Side-chain substitutions in a minibinder against a Solirubrobacterales GGDEF domain-containing protein

Target sequence: MVELEREIARARRSEQPLVLAFLDVDGLKAINDAGGHAAGDRTLLDVADACRAKLRSHDLVIRYGGDEFVCVLSGLDLSAAAKRFALVNAALAQAPDPGSVTIGLAQLRPADSPRELLARADSALYAERQP

Starting binder sequence: SPRGPGDRLEVAAEQLDDGRYAVAVVLPDGRLKTYVLPLPDDEVAARLVRELARARTEAEAVAIVERFRQ

The target is a GGDEF domain-containing protein from Solirubrobacterales, and the sequence shown may be one domain of it. The site comprises a helical face running from L78 to Q94, the neighboring strand I103 to L105, and A124, A127 and E128 on another helix. All structures and outcomes here are unverified predictions from a structural model, not measurements.

The 70-residue binder lays three strands against this site. Its first strand carries E10, A12, E14 and L16 along the target's helical face, and its second places A22 and A24 against target A86 and A82. On the third, binder G30 and L32 form backbone hydrogen bonds with target L105 and I103, while R31 and K33 form salt bridges with target E128. Substitutions are always in the binder. Each variant is made from and compared with the parent sequence, meaning the best design up to that point.

I'd call L16V with T34E a heavy loser for predicted binding. Binder L16 rests on target A90, whereas the shorter valine only grazes L87 and A90. At binder position 34, glutamate keeps threonine's packing on target A86 and its hydrogen bond to N89, and also packs against N89. Lost reach at 16 or a charge beside the small nonpolar A86 could be responsible.

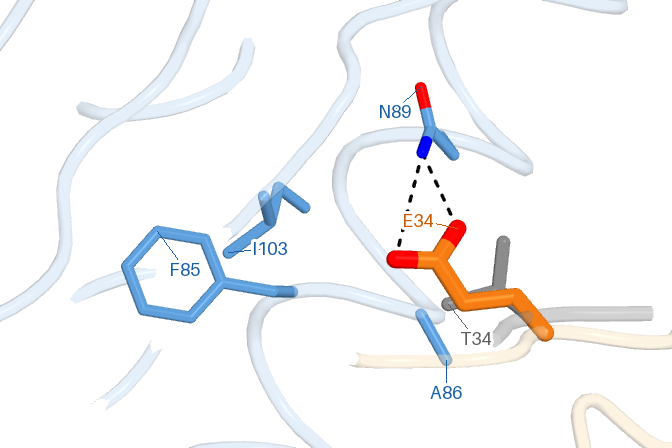
T34E beside target F85, A86, N89 and I103, with the old side chain gray, the new one orange and target residues blue. Dashes in these pictures mark polar contacts in a single prediction; only those that persist from model to model count as bonds in the text.

For G30D with V36N, the computed verdict is strongly detrimental. Binder D30 retains the backbone hydrogen bond to target L105. The polar N36, however, only brushes target A90 and Q94, where valine packed on A90, and binder E10 loses its packing on target L78. Weaker nonpolar contact is a plausible cause, though aspartate may also suit a glycine position poorly.

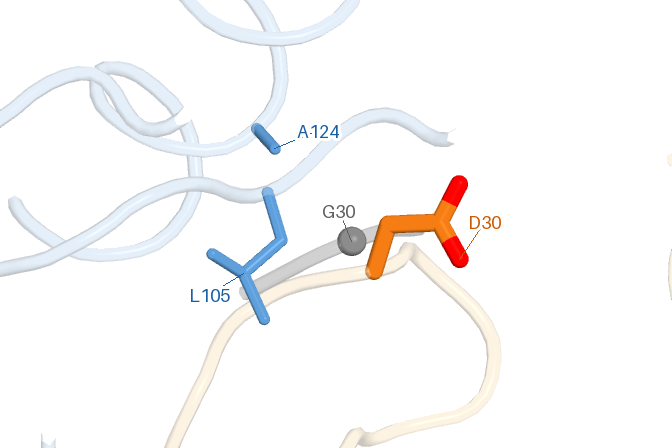
G30D with target L105 and A124.

The predicted affinity of E10W with A24L trails that of the parent sequence by a wide margin. The model cannot place this variant reliably, so its contacts are unknown. In the parent, binder E10 lies on target L78 and S79, and A24 sits against A82. Both replacements are larger, and leucine may not fit where two alanines meet.

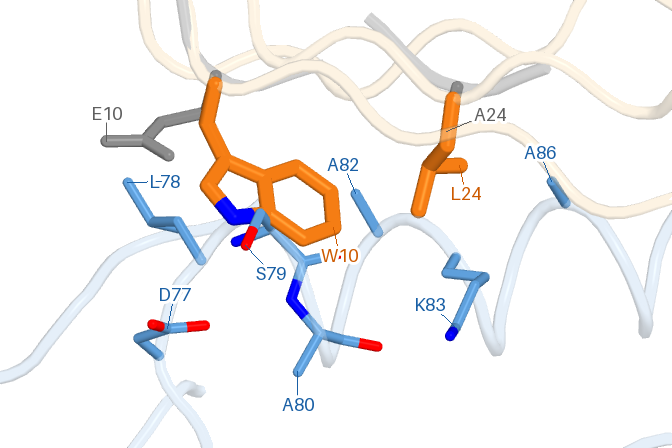
A24L and E10W laid onto the parent's pose, near target L78, S79, A82 and K83.

R31N with T34M is a clear loser in the prediction, far behind the parent and without a dependable binding geometry. Asparagine lacks the length and charge that let binder R31 lie along target A124 and A127 and pair with E128. Methionine lacks the hydroxyl that T34 offers near target N89. Either loss could matter.

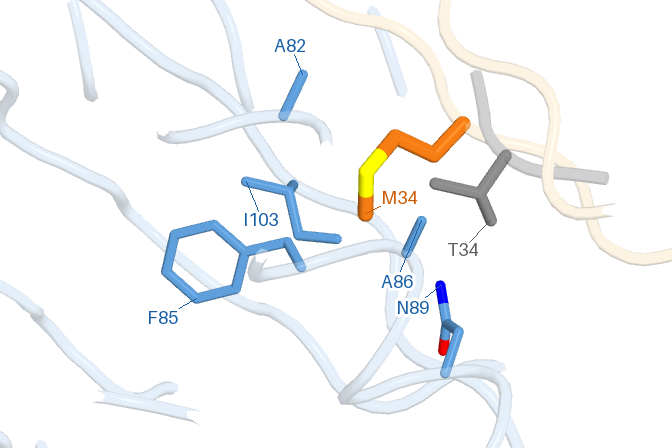
T34M with target F85, A86, N89 and I103.

The modelled verdict on A22M with L32T is severely detrimental, and no convincing complex emerges. Methionine adds length where binder A22 already meets target A86. Threonine shortens binder L32 and brings a hydroxyl to the nonpolar patch of target A82, I103 and L105. The pair may overfill one spot while underfilling another.

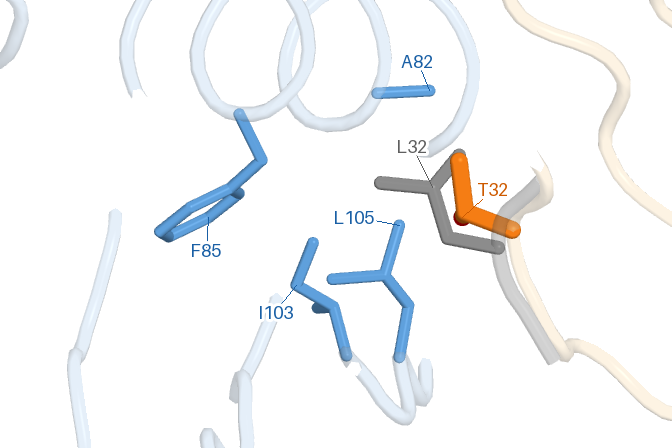
L32T with target A82, F85, I103 and L105.

With E14V and V26F, expected affinity falls far below that of the parent sequence, and the binder's placement is uncertain. Valine cannot reproduce the salt bridge from binder E14 to target K83. Binder V26 makes only light contact with target L78, A82 and L105, but that need not mean there is room for a phenyl ring.

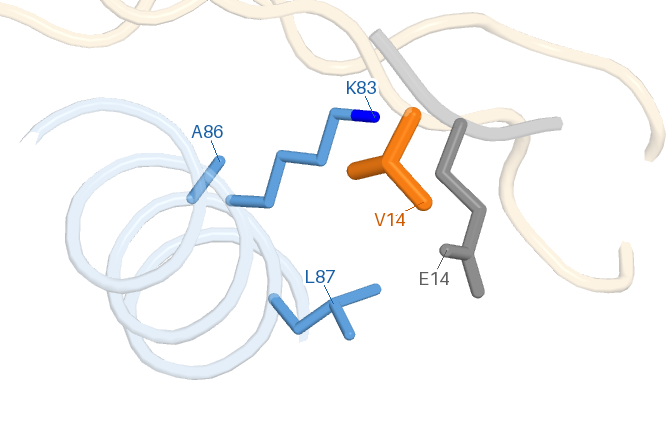
E14V with target K83, A86 and L87.

I'd expect E14G with G30P to lose badly for binding, and the model finds no settled pose. Glycine removes the side chain that packs and pairs with target K83. Proline has no amide hydrogen and restricts the backbone, which could disrupt the hydrogen bond between binder position 30 and target L105.

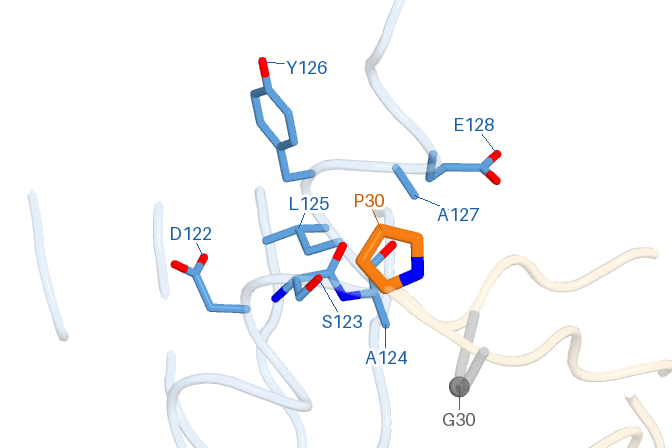
G30P laid onto the parent's pose, near target A124, A127 and E128.

For R3P with L32Y, the predicted verdict is highly detrimental, with no trustworthy arrangement of the two chains. Binder R3 is in a loop without steady target contact, so suspicion falls mainly on position 32. Tyrosine's rigid ring and hydroxyl may fit poorly where leucine nestles among target A82, I103 and L105, although an effect of proline on the loop cannot be excluded.

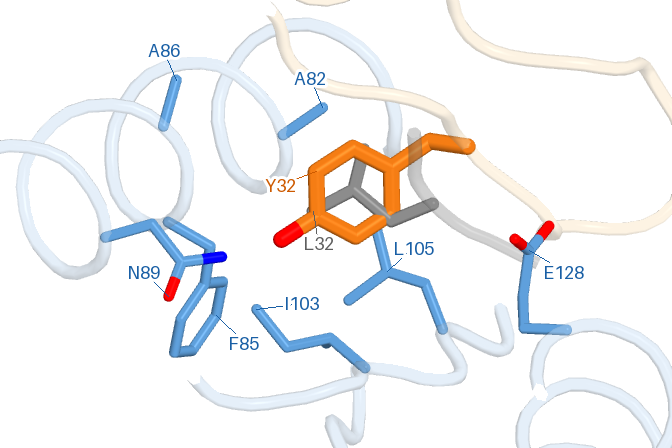
L32Y with target A82, F85, I103 and L105.

The computed affinity of A24Y with L32W lags far behind that of the parent sequence, and its contacts cannot be assigned. Binder A24 and L32 both pack on target A82, from adjacent strands. Two large aromatic groups converging on that alanine would probably hold the sheet away from the helix.

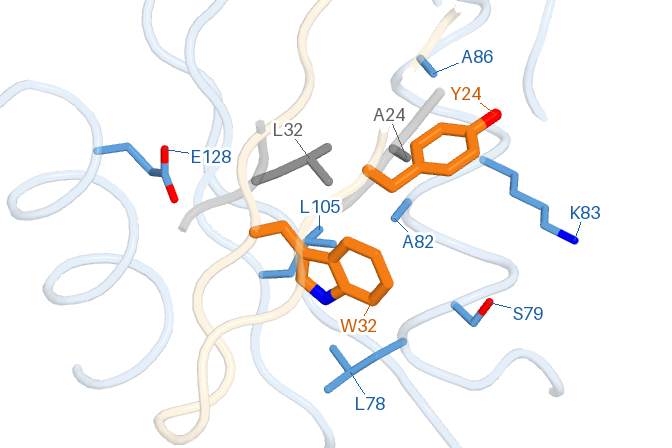
L32W and A24Y with target L78, A82, A86 and L105.

R31Q with T34A comes out as a major loser for predicted binding, with no reliable pose. Glutamine keeps some of arginine's length but cannot form its salt bridge to target E128. Alanine gives up threonine's hydrogen bond to target N89. Neither adds bulk, so lost interactions are a likelier explanation than crowding.

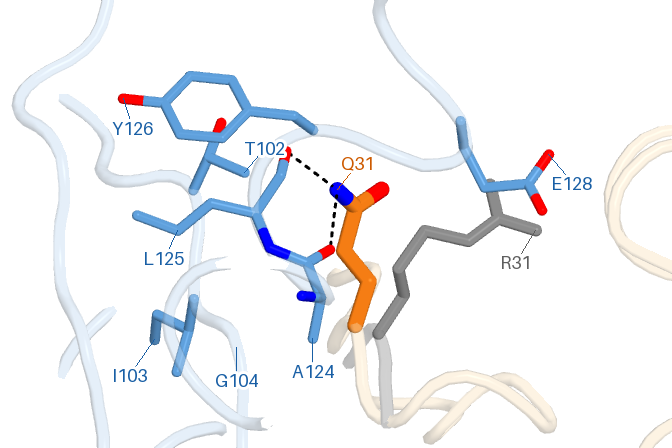
R31Q with target I103, G104, A124 and E128.

For A12G with A55G, the computed verdict is beneficial, and this variant becomes the parent sequence. Binder A12 packed on target K83, which glycine now only skims. Binder position 55, in a loop, has no steady target contact before or after. E14 keeps its salt bridge to target K83 but stops packing on it, and binder L32 stops packing on target L105. These losses do not explain the gain, and neither substitution can be credited alone.

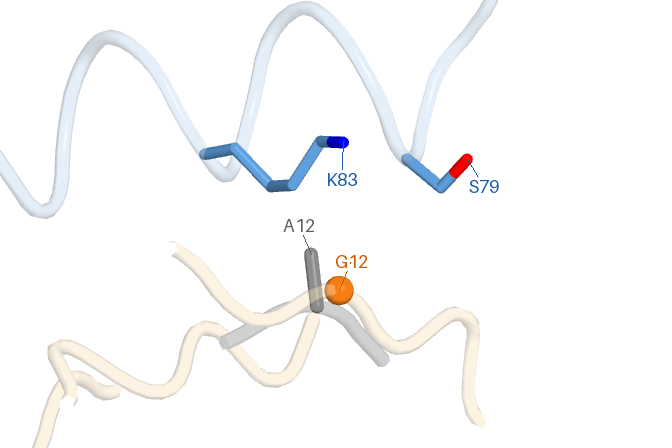
A12G with target S79 and K83.

The predicted affinity of E14D with A22V trails that of the new parent sequence. Binder E14 pairs with target K83 and, in this parent, packs on L87. Aspartate has the same charge but is one carbon shorter, and it loses the salt bridge and scarcely reaches L87. Binder V22 still packs on target A86. Reach therefore seems to matter at 14, though valine's extra bulk may contribute.

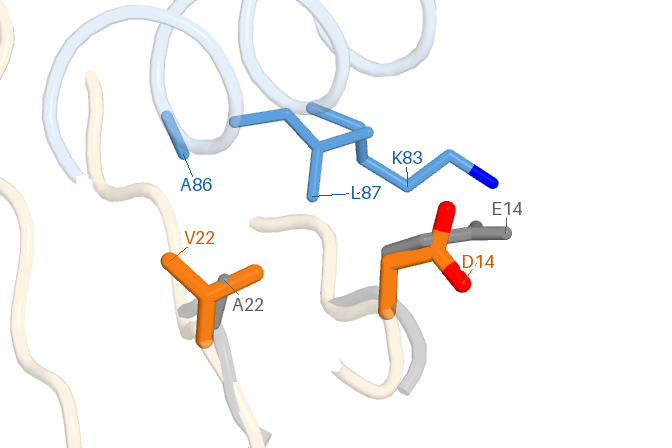
A22V and E14D with target K83, A86 and L87.

I'd call V26T with G30T a big loser for modelled binding, and its position on the target is unresolved. Binder V26 now packs on target L78, and threonine swaps one of its methyl groups for a polar hydroxyl. At binder position 30, a branched side chain may disturb the backbone geometry that lets glycine hydrogen-bond to target L105.

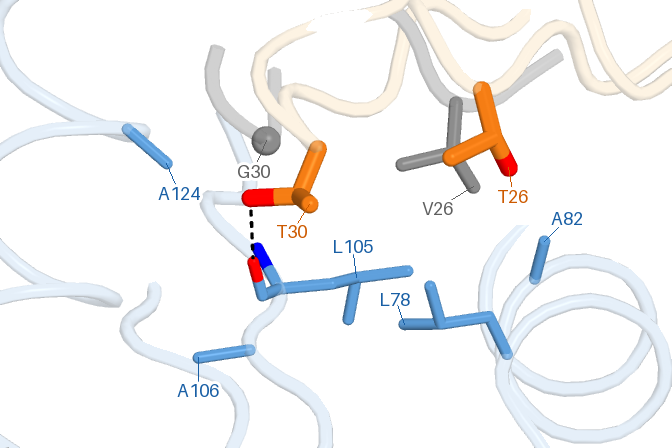
G30T and V26T with target L78, A82, L105 and A124.

The predicted verdict on V11L with E14A is strongly detrimental. Binder V11 has only marginal contact with target S79, whereas L11 makes a backbone hydrogen bond to it, and binder T34 gains packing on target N89. A14 still packs on target L87, but the salt bridge to K83 is gone. That loss appears to outweigh the new contacts, although the leucine may carry its own cost.

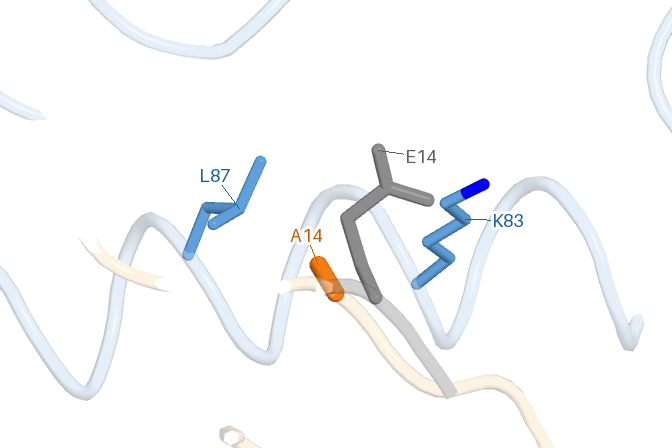
E14A with target K83 and L87.

With G12E and A24F, computed affinity drops far short of the parent's, and the model offers no firm pose. Glutamate at binder position 12 could in principle pair with target K83, which glycine hardly contacts. Phenylalanine, like leucine and tyrosine before it, is probably too large for the space between binder position 24 and target A82.

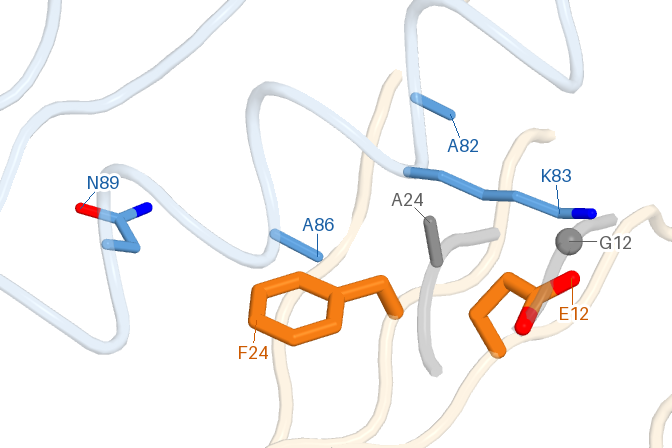
A24F and G12E with target A82, K83, A86 and N89.

I'd call A24G with R54A a winner for predicted binding, and both substitutions are carried into the parent sequence. Binder position 54 is on a helix and has no steady target contact either way. G24 only grazes target A82 and A86, where alanine packed on A82. Yet binder E10 gains a hydrogen bond to target S79, V11 gains a backbone hydrogen bond to the same serine, and E14 packs on target K83 again. Removing the methyl group may let the sheet settle closer, but R54A could share the credit.

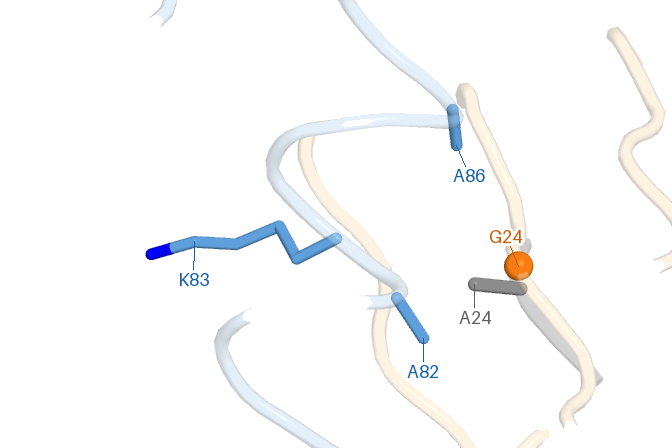
A24G with target A82, K83 and A86.

For L16V with T34R, the modelled verdict is sharply detrimental, and no dependable complex forms. Valine again shortens the binder side chain that rests on target A90. Arginine puts a long, charged group where the compact T34 packs on target A86 and hydrogen-bonds to N89. Both L16V variants also change T34, so the two effects cannot be separated.

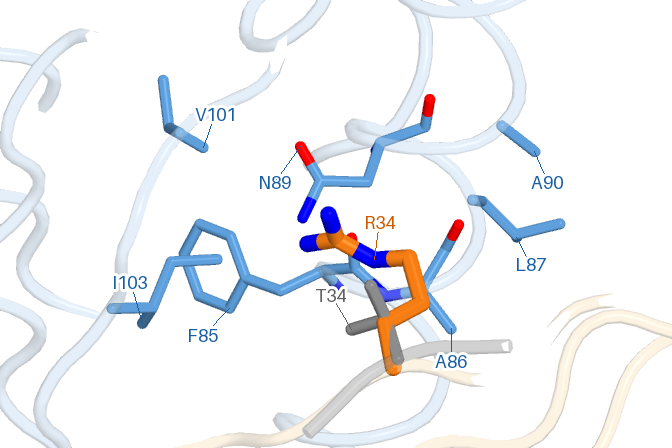
T34R laid onto the parent's pose, near target F85, A86, N89 and I103.

The expected affinity of E14V with L32W is far below that of the parent sequence, with no credible placement. Valine removes the salt bridge from binder position 14 to target K83. Binder L32 now packs among target A82, F85, I103 and L105, and tryptophan probably overfills this pocket, which could strain the backbone hydrogen bond to I103.

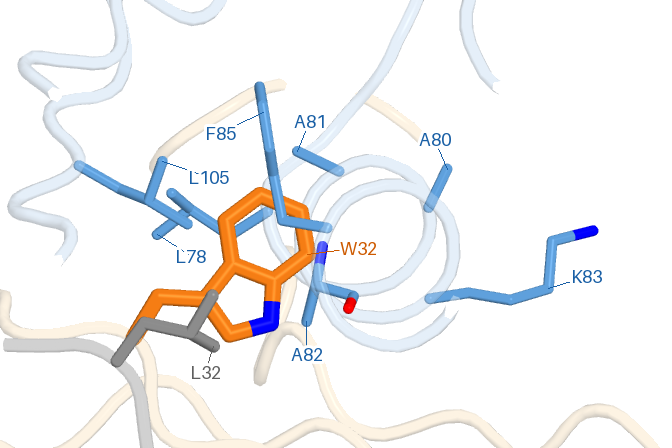
L32W laid onto the parent's pose, near target L78, A82, F85 and L105.

A22Y with V26I is a substantial loser for predicted binding, and its contacts remain undetermined. In the parent, binder A22 fits against target A86 and L87, and V26 against L78 and L105. Isoleucine adds only one carbon, while tyrosine adds a whole ring. Crowding at 22 is the likelier cause and would fit the methionine and valine variants there.

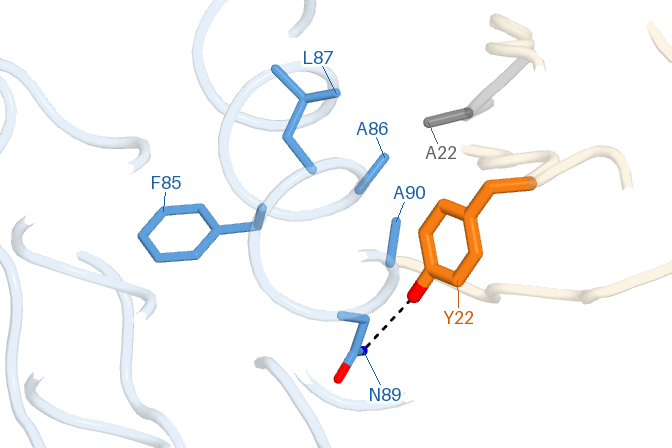
A22Y with target F85, A86, L87 and A90.

The best design overall carries A12G, A24G, R54A and A55G. It is predicted to bind far better than the starting design, and the model is confident in its interface.

Final binder sequence: SPRGPGDRLEVGAEQLDDGRYAVGVVLPDGRLKTYVLPLPDDEVAARLVRELAAGRTEAEAVAIVERFRQ

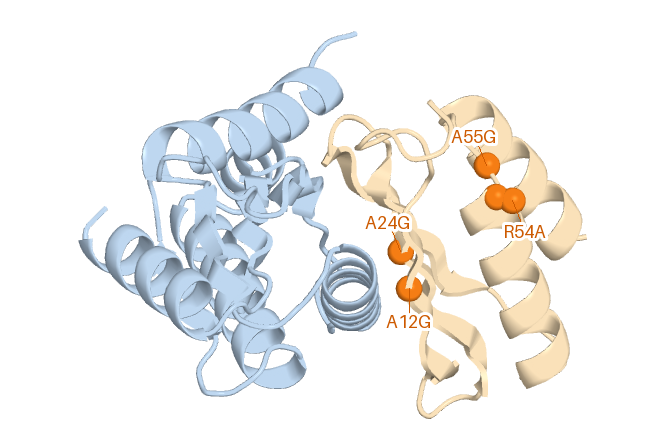
The whole final complex, with the target pale blue, the binder pale orange and side chains that differ from the start as orange spheres.

The predictions favor a binder sheet with very small residues facing the target's alanine-rich helix: glycine at binder positions 12 and 24, and alanine at 22. Around these, they favor medium aliphatic side chains, with binder L16 and V36 on target A90, V26 on L78 and L105, and L32 in the pocket of A82, F85, I103 and L105. Binder G30 and L32 supply the backbone hydrogen bonds to the target's strand.

The favored polar contacts are a full-length glutamate at binder position 14 for target K83, a compact threonine at 34 for N89, and the positive R31 and K33 for E128. Binder E10 and the V11 backbone hydrogen-bond to target S79. The predictions disfavor added bulk at 22 and 24, aromatics at 32, replacing G30, polar groups at 26 and 36, and losing the charge or reach of E14 or R31. Every variant changes two residues, so these preferences are inferences, firmest where several variants agree.